# Mutations in an antibody Fv directed at a STAS domain-containing protein

The target was a STAS domain-containing protein from Comamonadaceae, or possibly a single domain of it. The site was largely helical and combined nonpolar side chains with serines and charged residues.

Target sequence: MPITLPLPARLTRDEVVTWVRSVQPQFQQAKEHAEPIQVDASALKQFDSSALAALLAVRREAQQQGVVFAGVVGMSATLRSLADVYGIDELLDEGREKPSAGR

Starting Fv: VH: QVQLVQSGAEVKKPGSSVKVSCKASGGSFSDFGIHWVRQAPGQGLEWMGGILVVAGLIDYNQRFKGRVTITADESTSTAYMELSSLRSEDTAVYYCARVGFDLSSPTLDEYWGQGTLVTVSS VL: DIVMTQTPLSLSVTPGQPASISCRSSQSLLTSNGRYRLHWYLQKPGQSPQLLIYFASNRASGVPDRFSGSGSGTDFTLKISRVEAEDVGVYYCMQRSAGSTTFGQGTKLEIK

The two are predicted to dock like this:
């Protein structure tokens, strides 16, 4: 039941600020309905490292507004590799937790 | 093609601070992770922290307990590491390293600066 | 913190013979994307470190194919099929994760 934010086909440094601004109404909706926010990266075809900055900005905004960040789905192999290179892959997954001791 | 040029060697007194610069050329500076690693004489490598420039996301090694400050200036393609409250055991060579990913191949690219000797003596 | 333990800490090898260096981590290095965030570096005498192997088994650009990496979970190995004089230096394993990047102690490789 998450509110899904679709990435556009192109998300480079030229588009990131506009896109991040454009998804603000969905944060209001998620907060009102107590629903998680999720990003769908399946349409994204052309990007640079700013795409990671956009994803991290969504994660940060969700935390600031008390909205659960349900992670990013549909990432291409190349985008996933970029996250792995910088060691931030876990920041883009839904709430990865430490293993619980015996529960 | 890609070069990381660090500022020159420094001699510092205990209790002072040092700020080491790392100027990157080649490629888009904002696309990189910049990491700082030091090596005391005769010792191994110790990670100090890093920055993912495009996101302004900064990670610190907690061993330094807030003595390290990492910044980047995109207009000059330069990263900085400042270490405060210097002690004699901070005497080391300080390296910067640029981590990037070539989206077209795709491959990981990593380059290191020449190192900066910081000597802390009374 | 993830502790990275290398063995041996020193290696003396006859040219042309194989060498093997082990790295053990205190926790699994598996990422959510199925890679192991374990990398190998060589620091030749008087030089900065250089990347040899990334994500456990991928050779960095320009690295000869006599170098190979393998392993999974917490146990990783760097192998040199035939040691050459230019391979002298200190080898480090390293893991990179959010909030934690740690190196092994290093393995000094020398020629007999």
């Amino acid at each position: 039941m998450p509110i899904t934010l679709p990435l556009p086909a192109r998300l480079t440094r030229d588009e990131v600020v506009t896109w991040v601004r454009s998804v603000q109404p969905q944060f209001q909706q998620a907060k009102e309905h107590a629903e998680p926010i999720q990003v769908d990266a399946s349409a994204l075809k052309q990007f640079d490292s700013s795409a990671l900055a956009a994803l991290l900005a969504v994660r940060r905004e969700a935390q600031q507004q008390g909205v659960v960040f349900a992670g990013v789905v549909g990432m291409s192999a190349t985008l996933r590799s970029l996250a792995d290179v910088y060691g931030i892959d876990e920041l883009l997954d839904e709430g990865r937790e430490k293993p619980s001791a015996g529960r | 093609q890609v070069q990381l040029v660090q500022s020159g060697a420094e001699v510092k007194k205990p209790g002072s601070s040092v700020k080491v610069s790392c100027k990157a050329s080649g490629g888009s500076f904002s696309d990189f992770g910049i990491h700082w690693v030091r090596q005391a004489p005769g010792q191994g490598l110790e990670w100090m922290g890093g920055i993912l420039v495009v996101a302004g996301l900064i990670d610190y090694n907690q061993r330094f307990k807030g003595r390290v400050t990492i910044t980047a200036d995109e207009s000059t393609s330069t990263a900085y590491m400042e270490l405060s409250s210097l002690r004699s055991e901070d005497t080391a060579v300080y390296y910067c390293a640029r981590v990037g990913f070539d989206l077209s191949s795709p491959t990981l690219d990593e380059y290191w600066g020449q190192g900066t000797l910081v000597t802390v003596s009374s | 913190d993830i502790v990275m333990t290398q063995t041996p800490l020193s290696l003396s090898v006859t040219p042309g013979q194989p060498a093997s260096i082990s790295c053990r981590s205190s926790q699994s290095l598996l990422t959510s994307n199925g890679r192991y965030r374990l990398h190998w570096y060589l620091q030749k005498p008087g030089q900065s470190p250089q990347l040899l192997i990334y994500f456990a088994s991928n050779r960095a650009s320009g690295v000869p194919d006599r170098f190979s990496g393998s392993g999974s979970g917490t146990d990783f190995t760097l192998k040199i099929s035939r040691v050459e004089a230019e391979d002298v230096g200190v080898y480090y394993c390293m893991q990179r994760s959010a909030g934690s990047t740690t190196f092994g102690q290093g393995t000094k490789l020398e020629i007999k």

Residues were numbered sequentially along each chain. Initially, the heavy-chain loops covered target Phe47, Ala53, Leu82, Val85 and Tyr86, while light-chain arginines paired with target Asp84 and Glu90.

All structures and binding changes came from computation, not experiment. A script chose the mutations, and each variant was built on and compared with the best design so far, called the template.

## Light-chain p.Ala98Phe

Light-chain Ala98, in CDR-L3, shared a backbone hydrogen bond with target Gly87. Phenylalanine was predicted to improve binding and entered the template. It kept that bond and packed against target Leu91, while heavy-chain Leu57 gained contact with target Leu56. The ring probably helped by covering more nonpolar surface.

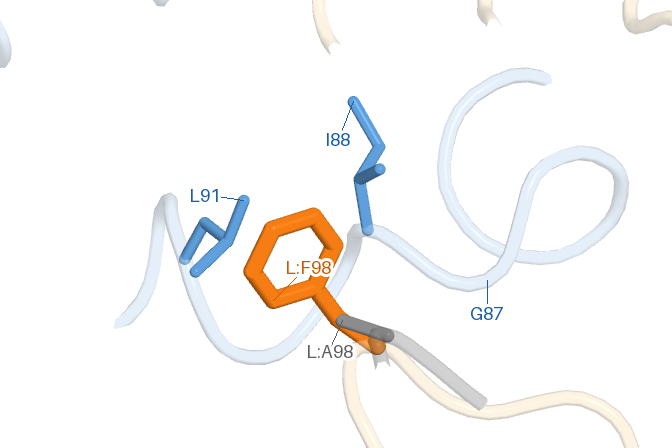
Light-chain p.Ala98Phe is shown near target Gly87 and Leu91, with the old side chain gray, the new one orange and target residues blue. Dashes in these pictures mark polar contacts in a single prediction; the text goes by what most predictions agree on, which may be fewer bonds.

## Heavy-chain p.Val54Arg and p.Leu108Ile, light-chain p.Thr31Gln

Heavy-chain Val54 lay against target Ser49, Ser50 and Ala53, heavy-chain Leu108 touched target Val85, and light-chain Thr31 hydrogen-bonded to target Asp84. Changing all three was expected to hurt.

The arginine formed a salt bridge with target Asp48 but lost the valine's packing and approached positively charged target Arg13, a plausible cost. Isoleucine kept the leucine's contact, and glutamine hydrogen-bonded to target Asp89.

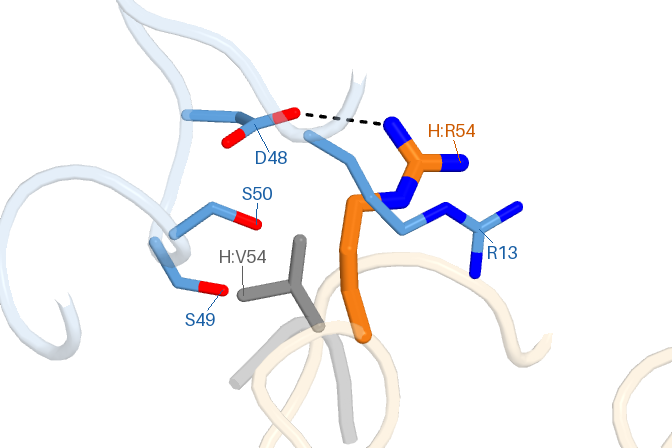
Heavy-chain p.Val54Arg is shown near target Arg13 and Asp48, with the old binder overlaid on the new pose.

## Heavy-chain p.Leu103Ile

In CDR-H3, heavy-chain Leu103 rested on target Phe47 and Leu82. Isoleucine left predicted binding about the same and was not adopted. It kept both contacts and added target Asp48 and Thr78, suggesting that this patch accepted either aliphatic shape.

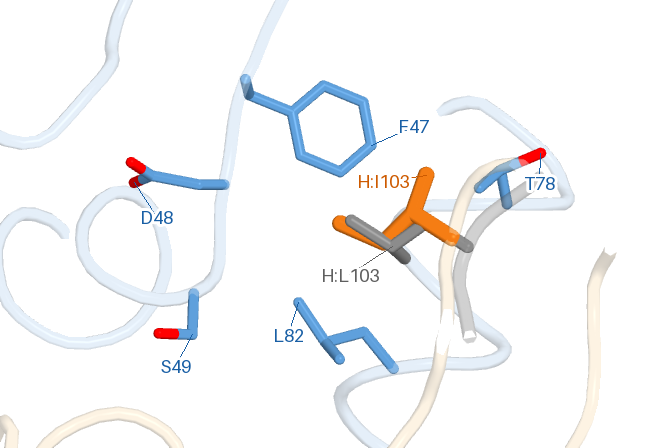
Heavy-chain p.Leu103Ile is shown with target Phe47, Asp48, Thr78 and Leu82.

## Heavy-chain p.Leu108Gln, light-chain p.Asn33Gly

Heavy-chain Leu108 contacted target Val85, while light-chain Asn33 touched target Arg80 and hydrogen-bonded to target Ser81. The pair was expected to make little difference, and the template stood.

Glutamine preserved the leucine's contact, whereas glycine barely reached the target. Light-chain Arg35 gained a salt bridge with target Asp84, which may have compensated.

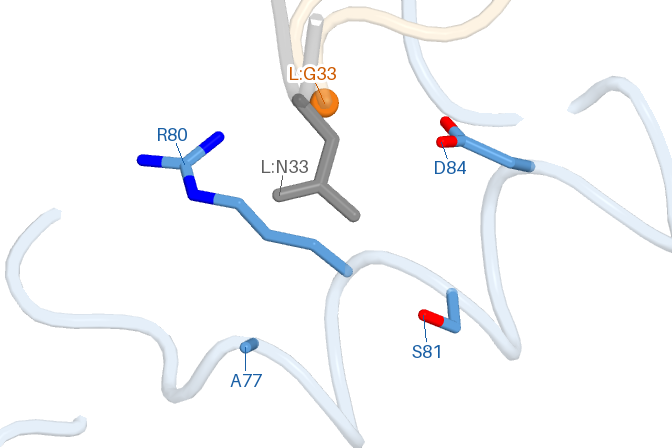
Light-chain p.Asn33Gly is shown with target Arg80, Ser81 and Asp84.

## Heavy-chain p.Leu57Val

Heavy-chain Leu57, in CDR-H2, leaned on target Leu56. Shortening it to valine was predicted to impair binding. The contact persisted, so no lost partner explained the result, although the longer leucine may have fitted more closely.

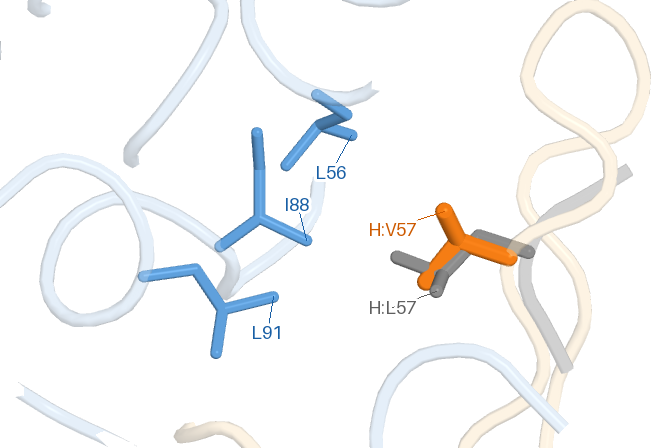
Heavy-chain p.Leu57Val is shown with target Leu56, Ile88 and Leu91.

## Heavy-chain p.Leu108Lys

Lysine replaced heavy-chain Leu108, which sat in CDR-H3 against target Val85. This mutation alone was predicted to impair binding severely. Lysine still reached the valine, and the light chain even gained contacts. Because neutral glutamine had appeared tolerable here, the likely cost was placing a charge against nonpolar surface, partly away from water.

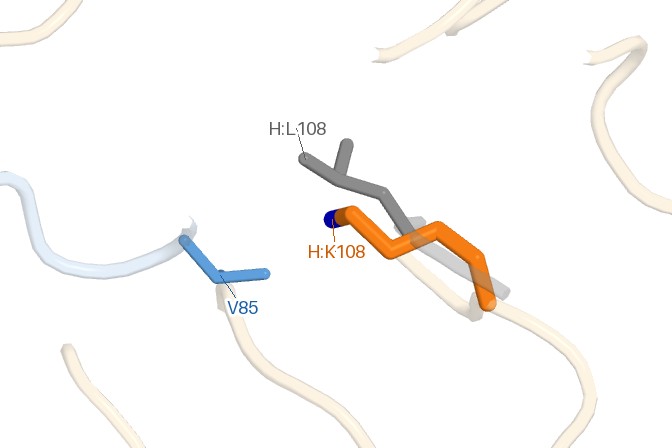
Heavy-chain p.Leu108Lys is shown beside target Val85.

## Heavy-chain p.Ser30Thr, light-chain p.Arg35Tyr and p.Phe98Tyr

Heavy-chain Ser30 hydrogen-bonded to target Arg13, and light-chain Arg35 to target Ser81, while light-chain Phe98 engaged target Gly87 and Leu91. The combination was expected to hurt considerably.

The first two hydrogen bonds disappeared, as did the packing of heavy-chain Leu57. Light-chain Tyr98 retained the phenylalanine's contacts and bonded to target Ser100. The losses probably outweighed that gain, though no mutation was isolated.

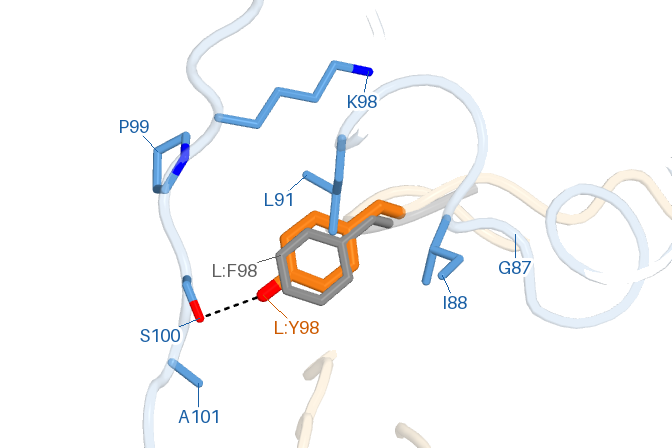
Light-chain p.Phe98Tyr is shown with target Gly87, Leu91 and Ser100.

## Heavy-chain p.Ser30Arg and p.Phe32Leu

In CDR-H1, heavy-chain Ser30 hydrogen-bonded to target Arg13, and heavy-chain Phe32 grazed target Tyr86. Together the mutations were predicted to improve binding, and both were carried forward.

The new arginine hydrogen-bonded to target Ser50 and lay against target Arg13 despite their like charges, while the leucine remained marginal. CDR-L1 also gained contacts with target Asp84 and Asp93. The added interactions may have offset the repulsion, but either mutation could have been responsible.

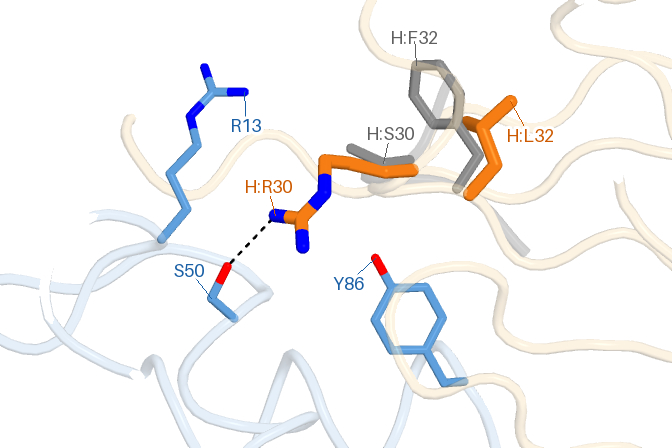
Heavy-chain p.Ser30Arg and p.Phe32Leu are shown with target Arg13, Ser50 and Tyr86.

## Heavy-chain p.Gly33Ser, p.Pro106Glu and p.Leu108Gln

Heavy-chain Gly33 skimmed target Tyr86, heavy-chain Pro106 had no lasting partner, and heavy-chain Leu108 touched target Val85. These mutations were expected to help, and the variant became the template.

Glutamate packed against target Thr78 and hydrogen-bonded to it, while serine and glutamine behaved much like their predecessors. A carboxylate is a good hydrogen-bond acceptor, so this new CDR-H3 contact was a plausible cause, though it was not tested alone.

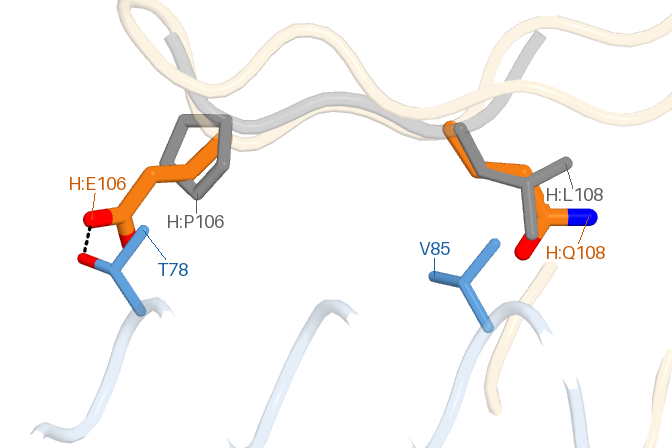
Heavy-chain p.Leu108Gln and p.Pro106Glu are shown with target Thr78 and Val85.

## Heavy-chain p.Arg30Gly and p.Gln108Leu, light-chain p.Phe98Ala

Heavy-chain Arg30 engaged target Arg13 and Ser50, heavy-chain Gln108 met target Val85, and light-chain Phe98 contacted target Gly87 and Leu91. Their replacement was predicted to impair binding greatly.

Glycine lost the bond to target Ser50, and heavy-chain Glu106 stopped packing against target Thr78. Leucine and alanine kept their predecessors' partners, although alanine offered less surface. Removing two large side chains probably contributed.

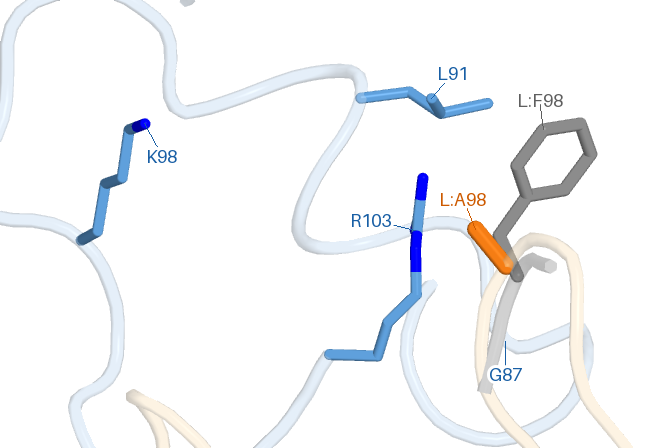
Light-chain p.Phe98Ala is shown with target Gly87 and Leu91.

## Heavy-chain p.Gly100Val and p.Gln108Ile, light-chain p.Arg96Val

Heavy-chain Gln108 packed against target Val85, which heavy-chain Gly100 and light-chain Arg96 only brushed. This set was expected to hurt badly.

Isoleucine maintained the packing, both valines scarcely met the target, and heavy-chain Glu106 lost its packing on target Thr78. These modest changes did not explain so large an effect; the β-branched residues may have strained the loops.

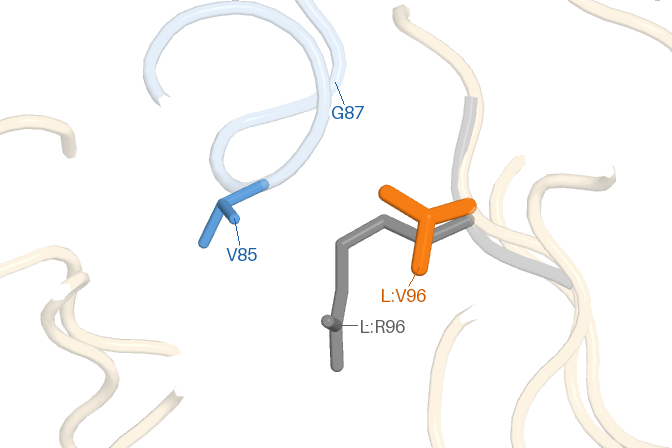
Light-chain p.Arg96Val is shown with target Val85 and Gly87.

## Heavy-chain p.Ser33Gly, p.Gly56Glu and p.Leu103Pro

Heavy-chain Ser33 grazed target Tyr86, heavy-chain Gly56 made no consistent contact, and heavy-chain Leu103 covered target Phe47, Asp48 and Leu82. The mutations were predicted to impair binding sharply.

The first two positions gained nothing, proline lost all the leucine's contacts, and heavy-chain Glu106 no longer packed against target Thr78. An uncovered hydrophobic patch and a proline-distorted CDR-H3 were likely causes, although the other mutations could not be excluded.

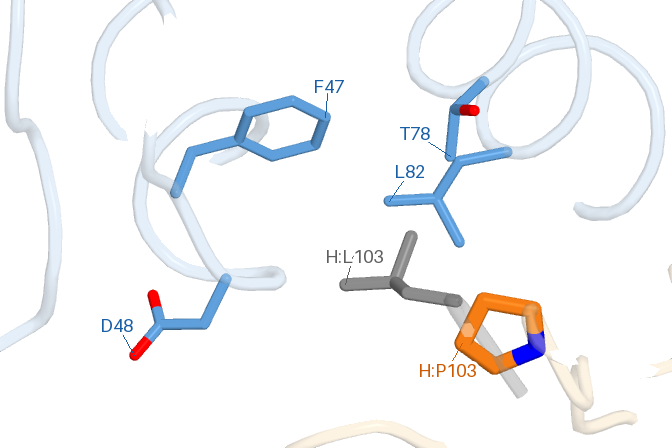
Heavy-chain p.Leu103Pro is shown with target Phe47, Asp48, Thr78 and Leu82.

## Heavy-chain p.Arg30Lys, light-chain p.Asn33Asp

Heavy-chain Arg30 contacted target Arg13 and Ser50, while light-chain Asn33 touched target Arg80 and hydrogen-bonded to target Asp84. The pair was expected to hurt.

Lysine kept the charge but reproduced neither the arginine's packing nor its hydrogen bond. Aspartate traded its predecessor's hydrogen bond for a negative charge beside target Asp84. Either change could have accounted for the result.

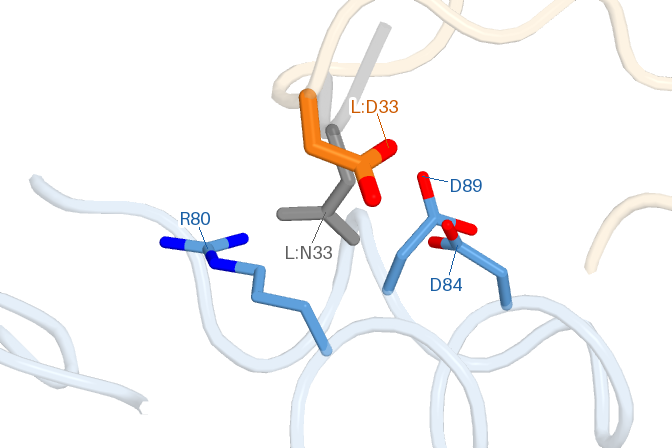
Light-chain p.Asn33Asp is shown with target Arg80, Asp84 and Asp89.

## Heavy-chain p.Ser33Tyr

Heavy-chain Ser33 made only glancing contact with target Tyr86. With tyrosine, predicted binding was essentially unchanged, and serine stayed. The two rings packed together and small contacts appeared elsewhere, but this extra contact apparently brought no net benefit.

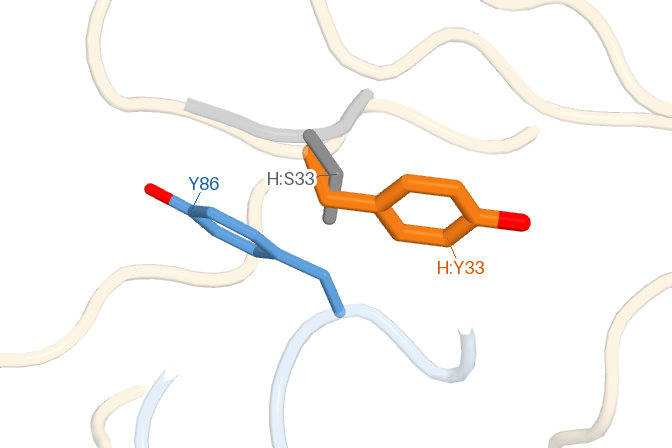
Heavy-chain p.Ser33Tyr is shown beside target Tyr86.

## Light-chain p.Arg35Ser

Light-chain Arg35, in CDR-L1, hydrogen-bonded to target Ser81 and formed a salt bridge with target Asp84. Serine was expected neither to help nor to hurt, and the template was retained. Both interactions vanished, suggesting that they had roughly repaid only the cost of ordering the arginine and removing its water.

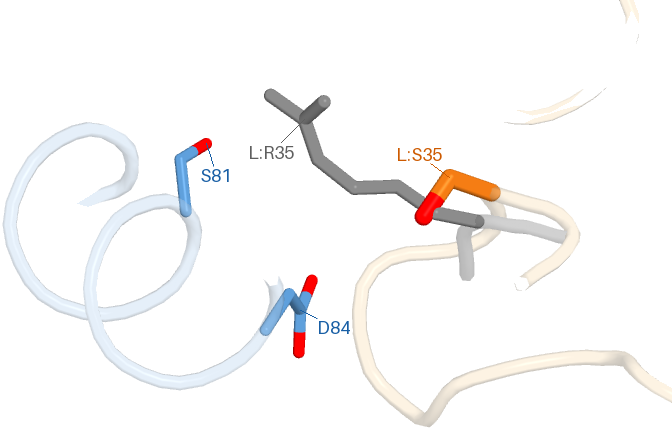
Light-chain p.Arg35Ser is shown with target Ser81 and Asp84.

## Heavy-chain p.Leu52Phe and p.Leu57Glu

In CDR-H2, heavy-chain Leu52 rested on target Tyr86, and heavy-chain Leu57 on target Leu56. Replacing both was predicted to impair binding.

Phenylalanine additionally reached target Ser49, Leu52 and Leu56. Glutamate formed a salt bridge with target Arg60 but lay against target Leu56 and Leu91. Crowding by the ring, or a charge among leucines, may have outweighed the gains.

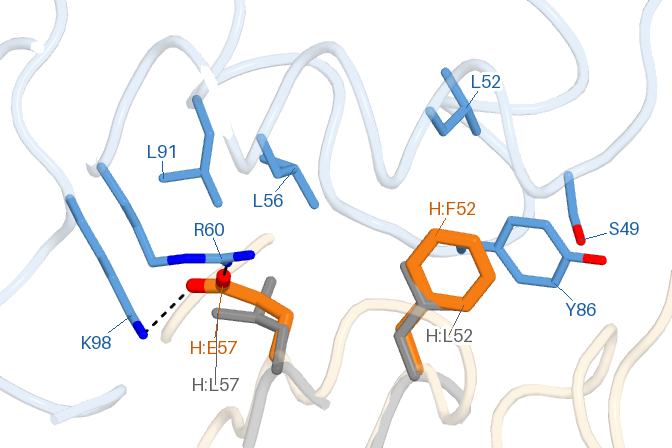
Heavy-chain p.Leu52Phe and p.Leu57Glu are shown with target Leu56, Arg60, Tyr86 and Leu91.

## Light-chain p.Thr31Tyr, p.Ser97His and p.Phe98Ile

Light-chain Thr31 touched target Asp84, light-chain Ser97 skimmed target Gly87, and light-chain Phe98 engaged target Gly87 and Leu91. Together the mutations were expected to hurt.

Tyrosine packed against target Glu90, and histidine hydrogen-bonded to it. Isoleucine contacted target Ile88 and Leu91 but lacked the backbone bond to target Gly87, a loss that the new contacts perhaps could not repay.

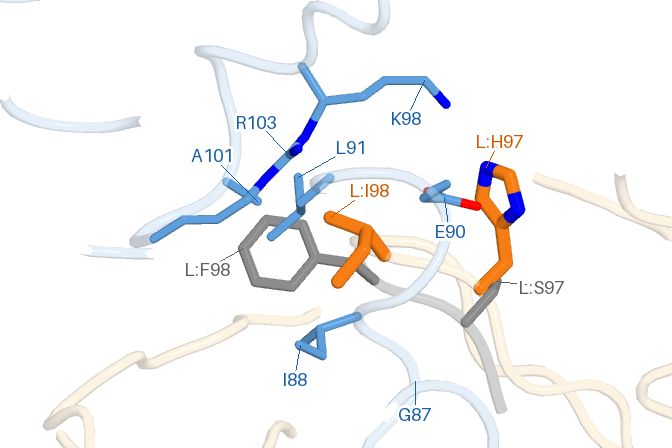
Light-chain p.Phe98Ile and p.Ser97His are shown with target Gly87, Ile88, Glu90 and Leu91.

## The final design and the target's preferences

The best design carried light-chain p.Ala98Phe with heavy-chain p.Ser30Arg, p.Phe32Leu, p.Gly33Ser, p.Pro106Glu and p.Leu108Gln. It was predicted to bind far better than the starting Fv, and its interface was modelled with confidence.

Final Fv: VH: QVQLVQSGAEVKKPGSSVKVSCKASGGSFRDLSIHWVRQAPGQGLEWMGGILVVAGLIDYNQRFKGRVTITADESTSTAYMELSSLRSEDTAVYYCARVGFDLSSETQDEYWGQGTLVTVSS VL: DIVMTQTPLSLSVTPGQPASISCRSSQSLLTSNGRYRLHWYLQKPGQSPQLLIYFASNRASGVPDRFSGSGSGTDFTLKISRVEAEDVGVYYCMQRSFGSTTFGQGTKLEIK

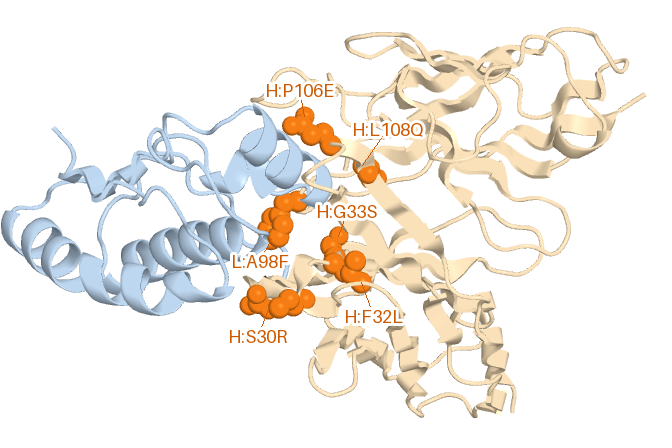
The final complex is shown with the target pale blue, the binder pale orange and side chains that differ from the start as orange spheres.

The predictions favored hydrophobic coverage of the target's nonpolar surface: light-chain Phe98 on target Leu91, with its backbone bond to target Gly87; leucine rather than valine at heavy-chain 57; and leucine or isoleucine at heavy-chain 103. Heavy-chain Phe101 and light-chain Phe55 also covered target Val85 but were never varied. Beside that valine, heavy-chain 108 accepted neutral leucine or glutamine.

Among polar contacts, the predictions favored designs with heavy-chain Arg30 reaching target Ser50 and heavy-chain Glu106 reaching target Thr78, although both arrived alongside other mutations. Heavy-chain 33 and light-chain 35 tolerated very different sizes.

The clearest thing to avoid was lysine at heavy-chain 108. Combined variants also argued, less directly, against heavy-chain Pro103, charges at heavy-chain 54 and 57, and an acid beside target Asp84. Overall, the predictions favored preserving nonpolar packing over exchanging it for salt bridges.